# Substitutions in a minibinder against a Fido domain-containing protein

The target was a Fido domain-containing protein from Limnohabitans sp. JirII-31, possibly just one domain of it.

Target sequence: MSIAVTHVEFILIHPFREGNGRLSRLLADVMAVQADHGPLDYSAWELRKTDYINAIHAGFSGNYEPMCEFVRAAMVAGDDNLNEPA

Starting binder sequence: SRRERILRYYARRLLFAIDLIEEYMESAREALEASDGDTVTFEVPDADDDDGDPEPETATRDEARFRLKDAFKLRPALRRQYFLLRSQIERLEQ

Predicted structure:
């Protein structure tokens, strides 16, 4: 939940010309790793890009639930990656 | 340990991101102080490409002030996460 809020807020701030998305994901990864999870796996976000953009817009309006679902999916997939060594 | 290596990797990346934000803040502040014009030009780093030079961006004075204000909000958030990572790394070194 806090990861989803922070991700949307970073996107809203948009501090750089390029790379804002990657930096916002870096912060999300850091927060996940701090919570004893693996780095997030963003494959679902790329696959469902339109839904991801809609989740960002919902967050701008105060509805973070769609982004929470994306974060949960990324966290589950990321944790699965820890169980499968590279 | 693998956990320690992951934490150190993210701490290094986060420190790099903090440095980028501080570079951006300094460039924007200097540009605003150097000119009274309607627009200012300052160098904006690219977060994805650390071996390329920052490129100039031209913005209105109000836009530059807004971005500087946003950087002030973001820097302490990033620094807080960095210190938390360092704390976890320190516990693992024990």
């Amino acid at each position: 939940m806090s990861i989803a809020v922070t991700h949307v807020e970073f996107i809203l701030i948009h501090p750089f010309r390029e790379g804002n998305g990657r930096l916002s994901r870096l912060l999300a990864d850091v927060m996940a790793v701090q919570a004893d999870h693996g780095p997030l796996d963003y494959s679902a976000w790329e696959l469902r890009k339109t839904d991801y953009i809609n989740a960002i817009h919902a967050g701008f309006s105060g509805n973070y639930e769609p982004m929470c679902e994306f974060v949960r999916a990324a966290m589950v997939a990321g944790d699965d990656n820890l169980n499968e060594p590279a | 340990s693998r956990r320690e290596r992951i934490l150190r990797y993210y701490a290094r990346r986060l420190l790099f991101a903090i440095d980028l934000i501080e570079e951006y803040m300094e460039s924007a502040r200097e540009a605003l102080e150097a000119s009274d014009g309607d627009t200012v030009t300052f160098e904006v780093p690219d977060a994805d490409d650390d071996d390329g030079d920052p490129e100039p961006e031209t913005a209105t004075r109000d836009e530059a002030r807004f971005r500087l204000k946003d950087a002030f909000k973001l820097r302490p958030a990033l620094r807080r996460q960095y210190f938390l990572l360092r704390s976890q790394i320190e516990r693992l070194e024990q």

All structures and binding effects here are model predictions, and experiments might show something different.

## L78A and L84T

The first mutant combined L78A and L84T, and it came out behind the starting design in the prediction. In the binder's second helix, L78 had rested against target L27, and L84 against target Q34. The mutant could not be placed reliably on the target. Both replacements offered less nonpolar surface, a plausible cause, though their effects could not be separated.

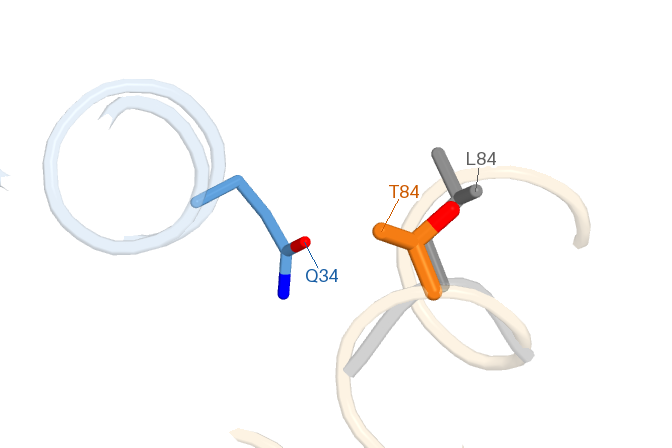
L84T beside target Q34, with the old side chain in gray, the new one in orange and target residues in blue. Each close-up shows one of several predicted models, with close polar atoms joined by dashes; the text follows the consensus of the predictions, so the two can differ.

## A47F and Q81H

With A47F and Q81H, the modelled interface improved. Binder loop residue 47 moved from target G19 and L23 to target F16, which lost its contacts with binder V44 and P45. In the second helix, H81 kept the contact with target L27 and the backbone hydrogen bond to Q34, traded V30 for M31, and added a hydrogen bond to Q34. Either the aromatic pairing or the extra polar bond could have helped. This mutant became the running best.

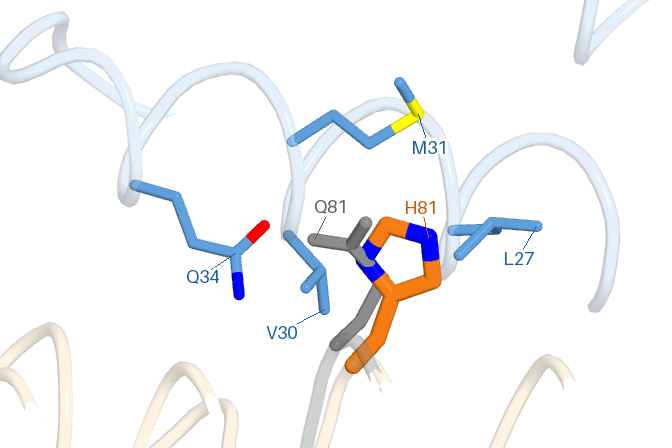
Q81H with target L27, V30, M31 and Q34.

## R13T and D70E

The predicted effect of R13T with D70E was strongly negative. R13, in the binder's first helix, had lain against target L26, and D70, in the second, against target I13. No dependable complex emerged. Threonine fits helices poorly, and glutamate may have pushed its charge further into a nonpolar patch, but neither explanation was isolated.

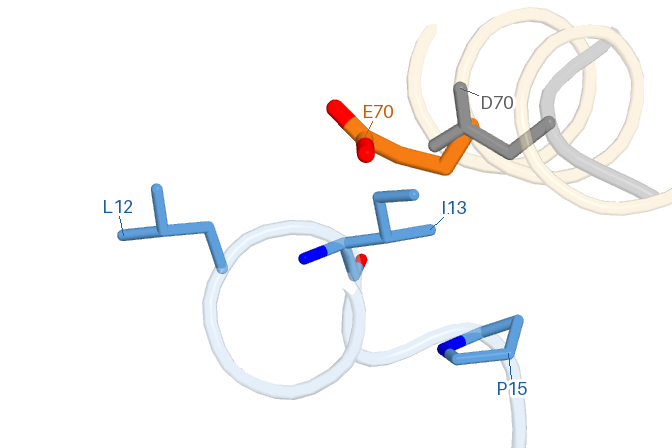
D70E near target L12, I13 and P15.

## Y10K and A17M

Y10K and A17M, both in the first helix, made the binder much less likely to bind, by the model. Y10 had covered target L26, D29, V30, V33 and P39 and hydrogen-bonded to D29, while A17 only grazed target L23 and L26. The mutant's position was uncertain. Lysine probably could not replace the broad ring, and methionine may have added crowding.

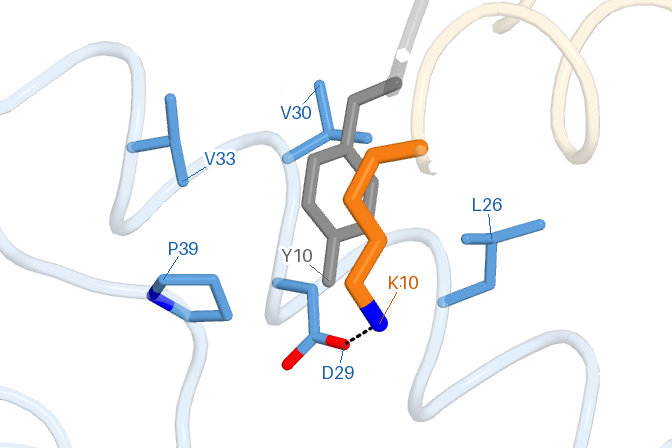
Y10K among target L26, D29, V30, V33 and P39.

## Y10L and H81R

The modelled interface deteriorated with Y10L and H81R. Binder L10 still touched target D29, V30 and V33, but lost L26, P39 and the hydrogen bond to D29. Binder R81 preserved the hydrogen bonds to target Q34 while exchanging L27 for V30. Nearby, binder Q88 lost its bond to the Q34 backbone. The smaller footprint at position 10 suggested that hydrophobicity alone was no substitute for tyrosine, although arginine may have contributed.

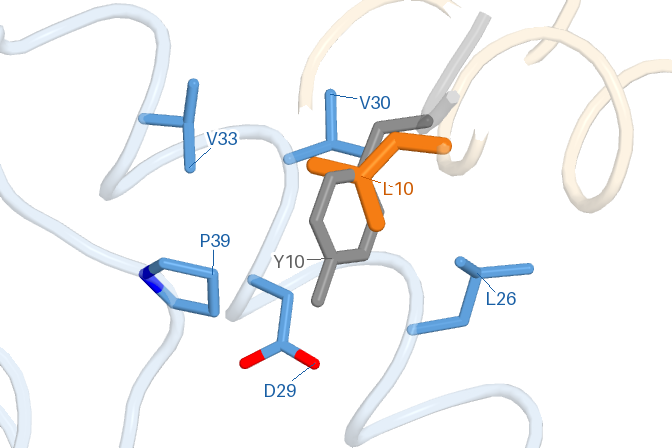
Y10L with target L26, D29, V30, V33 and P39.

## L14Y and D70E

Pairing L14Y with D70E put the mutant far behind in the prediction. Binder L14, in the first helix, had met target V30, and D70 had met target I13; no trustworthy arrangement was found afterward. Tyrosine may have been too bulky between the helices. However, D70E had now appeared in two heavy losses, so L14Y could not be blamed alone.

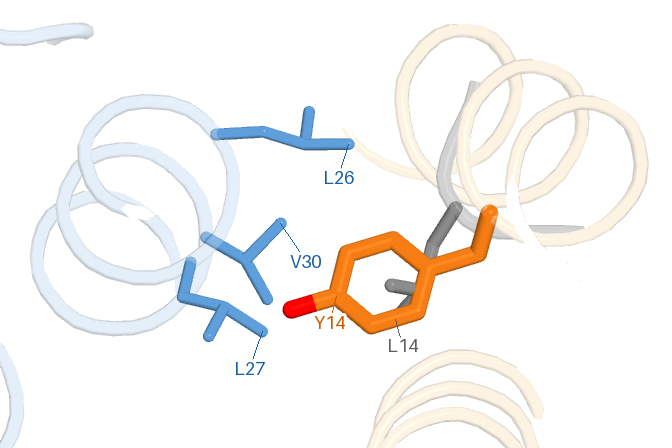
L14Y near target L26, L27 and V30.

## E55V and L84M

E55V with L84M left the prediction essentially unchanged. Valine removed a salt bridge from the binder's second strand to target R17, while methionine made fuller contact with target Q34 than leucine had. The changes may have cancelled, or both may have mattered little. The running best was retained.

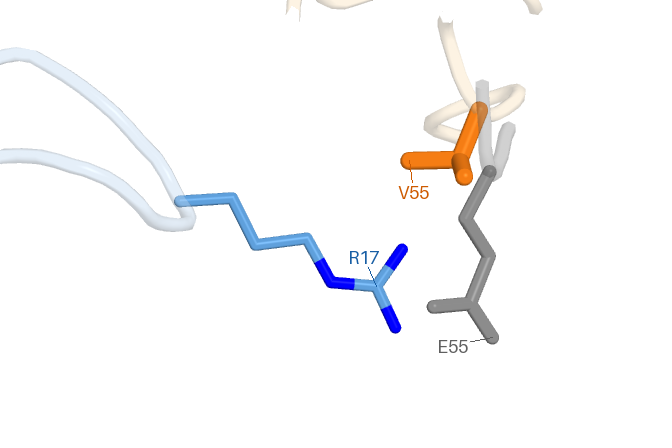
E55V beside target R17.

## R13L and I21K

A large negative effect was predicted for R13L with I21K. In the binder's first helix, R13 had touched target L26, and I21 had nestled against target F16 and L23. The mutant had no reliable docked position. Placing a charged lysine against those nonpolar side chains seemed the likelier problem, since leucine was chemically compatible with target L26.

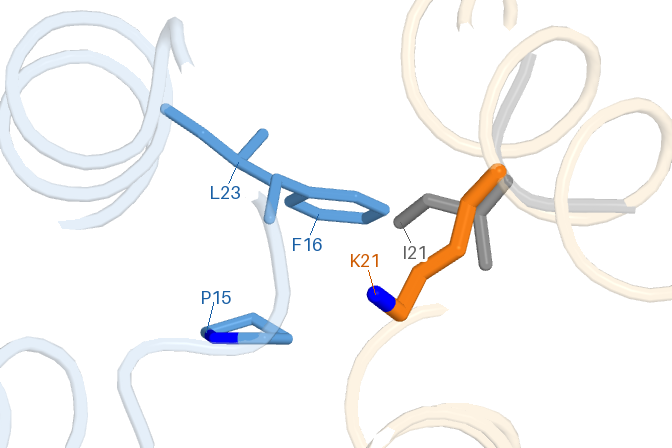
I21K with target P15, F16 and L23, the mutant laid onto the earlier design's pose.

## R13A and L74Y

With R13A and L74Y, the modelled interface deteriorated sharply. The original binder residues had contacted target L26 and F10, respectively, and the new complex was too uncertain to interpret. Alanine may have left L26 uncovered, or tyrosine may have been too large and polar for the second helix's site beside F10.

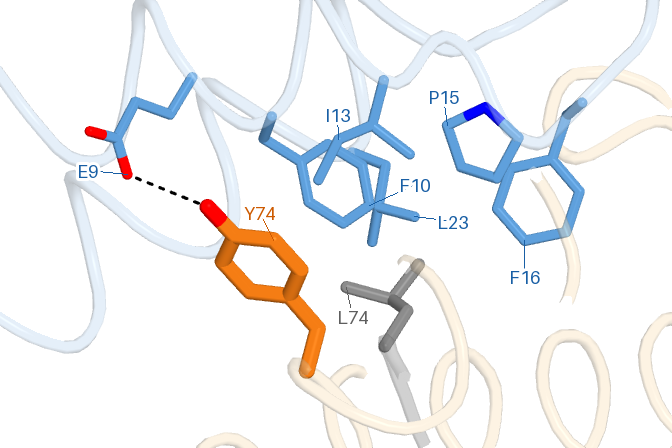
L74Y among target E9, F10, I13, P15, F16 and L23.

## L74I and L78F

The mutant carrying L74I and L78F was more likely to bind, by the model. Binder residue 74 extended its contacts from target F10 to include I13, P15 and F16. Binder F78 kept target L27 and also reached F10 and L23. Together, the branched chain and the ring apparently filled this hydrophobic surface better, even though binder Y10 lost its hydrogen bond to target D29. Both substitutions entered the running best.

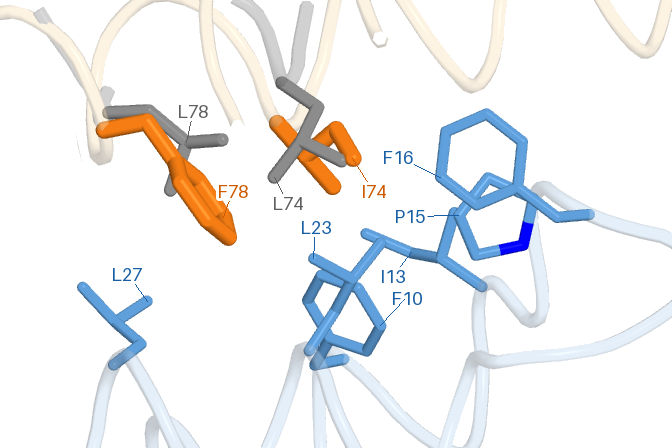
L74I and L78F against target F10, I13, P15, F16, L23 and L27.

## R2K and T39E

The predicted effect of R2K and T39E was neutral. At the start of the binder's first helix, lysine reproduced arginine's contact and backbone hydrogen bond with target L82, as suited a conservative exchange. Binder position 39, in the first strand, had no lasting target contact in either form. The salt bridge from binder D48 to target R22 disappeared without evident cost. Neither substitution was kept.

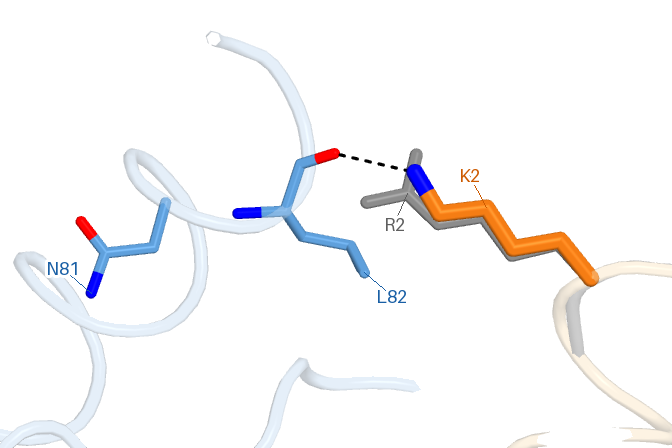
R2K beside target N81 and L82.

## L20G and E57V

L20G with E57V came out level in the prediction. Binder position 20, in the first helix, stayed clear of the target, and V57, in the second strand, touched target R17 as glutamate had. That contact apparently did not need a negative charge. Binder D50 replaced D48 in the salt bridge to target R22, and the running best stood.

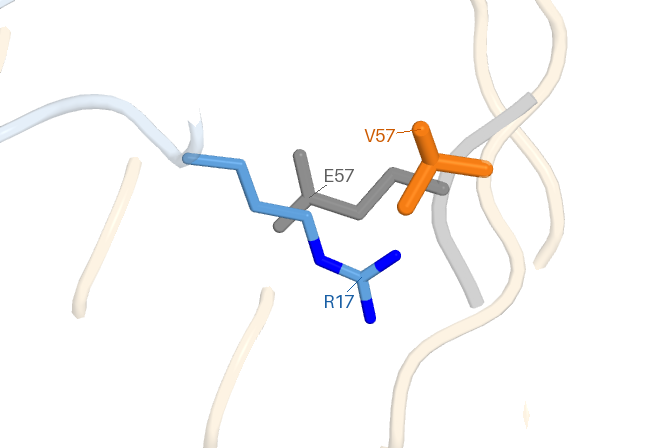
E57V beside target R17.

## D49E and D70F

D49E and D70F made binding less likely, by the model. Binder loop residue 49 still only brushed target R22. F70 kept target I13 and P15 and added F10, but binder K73 lost target I13, and binder I74 lost both I13 and P15. The large ring appears to have displaced its neighbors from surface they already covered.

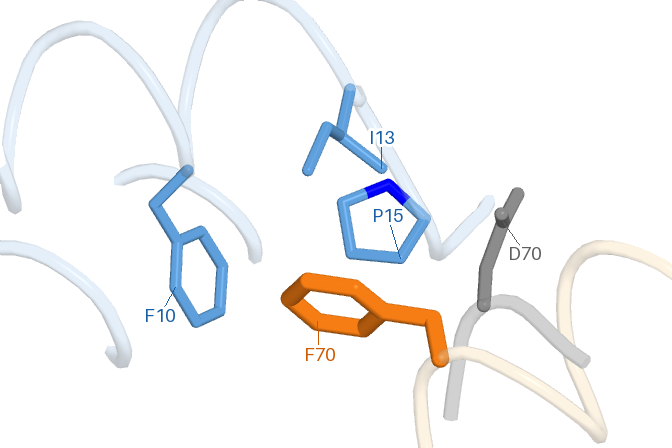
D70F with target F10, I13 and P15.

## R2E and F78G

The combination of R2E and F78G fell far behind in the prediction. Binder R2 had hydrogen-bonded to the backbone of target L82, and F78 had spanned target F10, L23 and L27. No credible complex remained. Glycine removed the whole ring and may have loosened the helix, echoing the loss seen with L78A, although the charge reversal could have added to it.

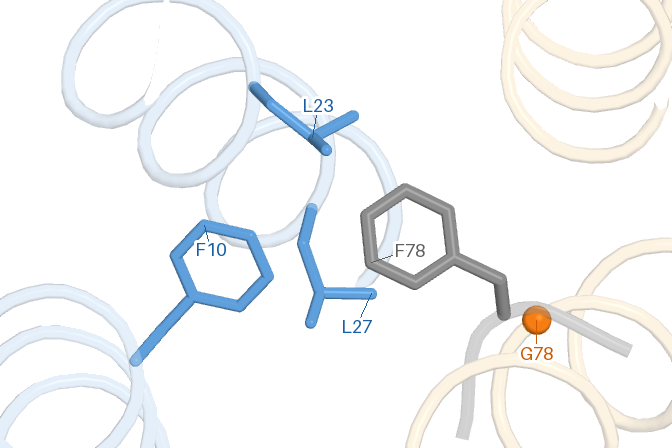
F78G with target F10, L23 and L27.

## Y10R and A17Y

Y10R with A17Y had a markedly negative predicted effect. Binder R10 formed a salt bridge with target D29 and kept V30 and P39, but gave up L26 and V33. Binder Y17 hydrogen-bonded to target R22 and pressed against L23 and L26. Elsewhere, binder D48 lost its salt bridge to R22, and binder K73 and I74 left target I13. The new polar bonds apparently did not repay the lost contacts.

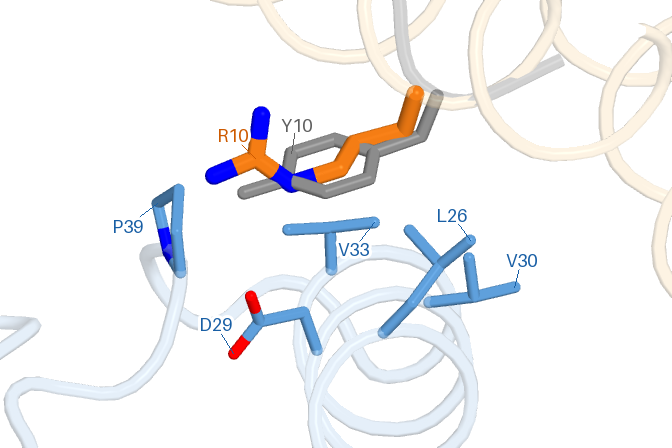
Y10R among target L26, D29, V30, V33 and P39.

## R2L and Y24F

The modelled interface held steady with R2L and Y24F. Binder L2 lost the hydrogen bond to target L82 and scarcely reached that residue. F24, in the binder's first helix, met target F16 as tyrosine had. Both that hydrogen bond and the tyrosine hydroxyl therefore seemed dispensable. The running best did not change.

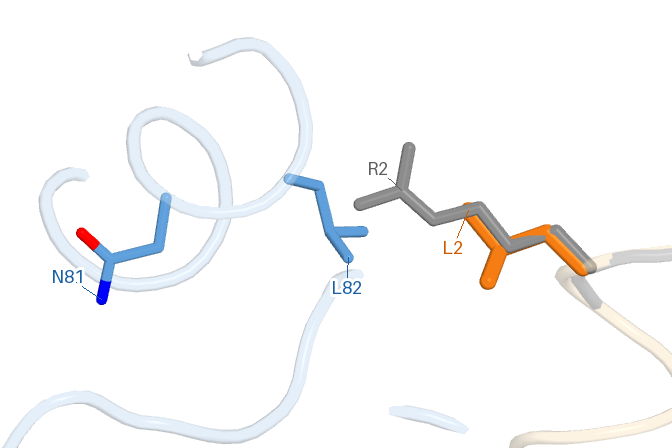
R2L near target N81 and L82.

## F66R and D70G

With F66R and D70G, the mutant came out ahead in the prediction. Neither residue at binder position 66, in the second helix, had a persistent target contact. G70 only skimmed target I13 and P15, while binder A71 gained target F16 and binder I74 lost P15. Removing the aspartate may have let the helix settle without a charge against nonpolar surface, consistent with the losses of the glutamate and phenylalanine mutants. F66R could also have helped indirectly. The pair was carried into the running best.

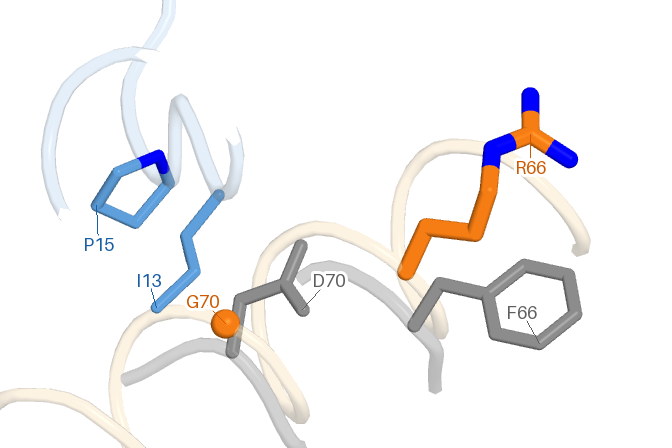
D70G and F66R, with target I13 and P15.

## R13E and A59D

R13E and A59D produced no appreciable predicted change. Binder E13 maintained the contact with target L26, suggesting that a long side chain of either charge could serve there. D59, in the binder's second strand, gained a salt bridge with target R17, but binder R67 also came close to that like-charged residue, perhaps offsetting it. The mutant was not adopted.

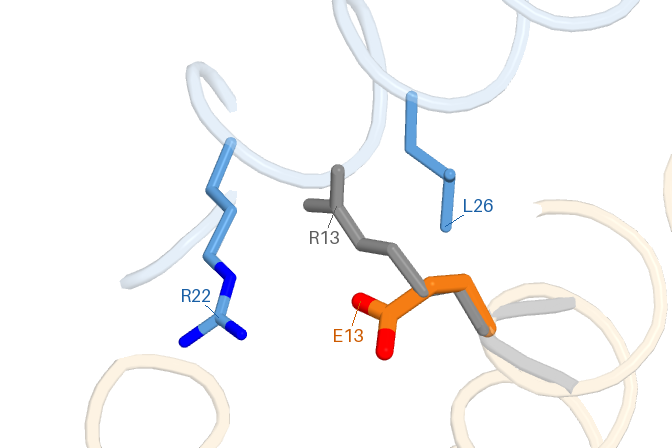
R13E with target R22 and L26.

## R2I and Y10R

With R2I and Y10R, the binder was far less likely to bind, by the model. Binder I2 lost hold of target L82. R10 again formed a salt bridge with target D29 and touched P39, but abandoned L26, V30 and V33. Because a mutant containing R2L had been neutral, losing the tyrosine's nonpolar contacts was the more probable cause.

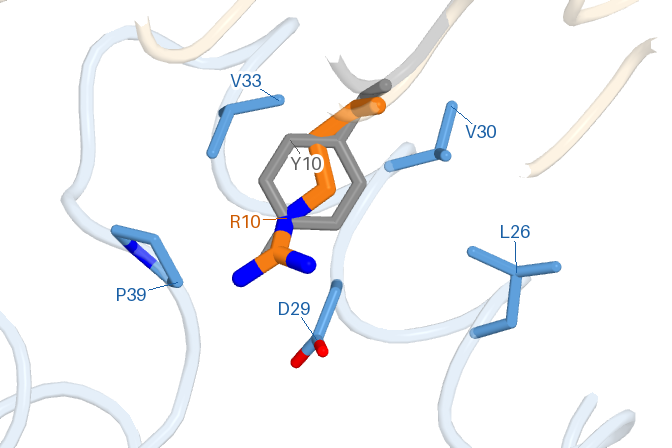
Y10R beside target L26, D29, V30, V33 and P39.

## The final design

The best design overall carried A47F, F66R, D70G, L74I, L78F and Q81H. It came out far ahead of the start in the prediction, with a confidently modelled interface.

Final binder sequence: SRRERILRYYARRLLFAIDLIEEYMESAREALEASDGDTVTFEVPDFDDDDGDPEPETATRDEARRRLKGAFKIRPAFRRHYFLLRSQIERLEQ

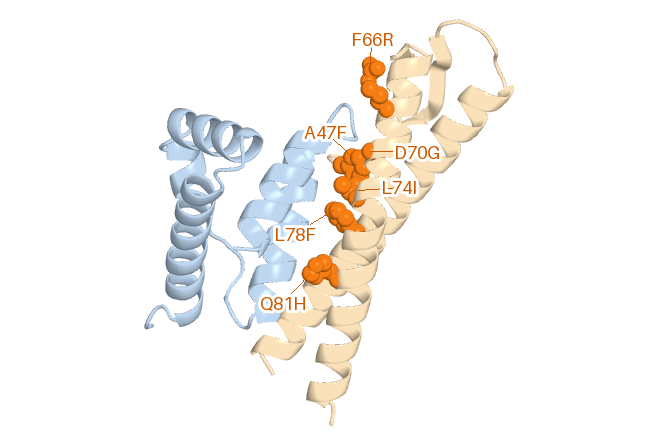
The final complex, with the target in pale blue, the binder in pale orange and side chains that differ from the start as orange spheres.

## What the target wants from a binder

The predictions favored close coverage of the target's hydrophobic surface by the binder's two helices, though paired substitutions left individual contributions uncertain. Binder position 10 called for tyrosine, spanning target L26, D29, V30, V33 and P39; every mutant that replaced it fell behind. Branched I74 and aromatic F78 suited the patch formed by target F10, I13, F16, L23 and L27. The best design also kept binder L14 against target L26 and V30, and binder I21 and an aromatic residue at 24 against target F16. Binder F47, which finally rested on target L23, was favored together with H81, which combined nonpolar contact with hydrogen bonds to target Q34.

Binder position 70 did best as glycine, alongside R66, and position 13 seemed to accept a long side chain of either charge. Position 2 appeared tolerant, and salt bridges to target R17 and R22 came and went with little predicted effect. The predictions argued against shrinking binder position 78, enlarging 70, putting tyrosine at 14 or 74, adding bulk at 17, and introducing charge at 10 or 21, even where a salt bridge resulted.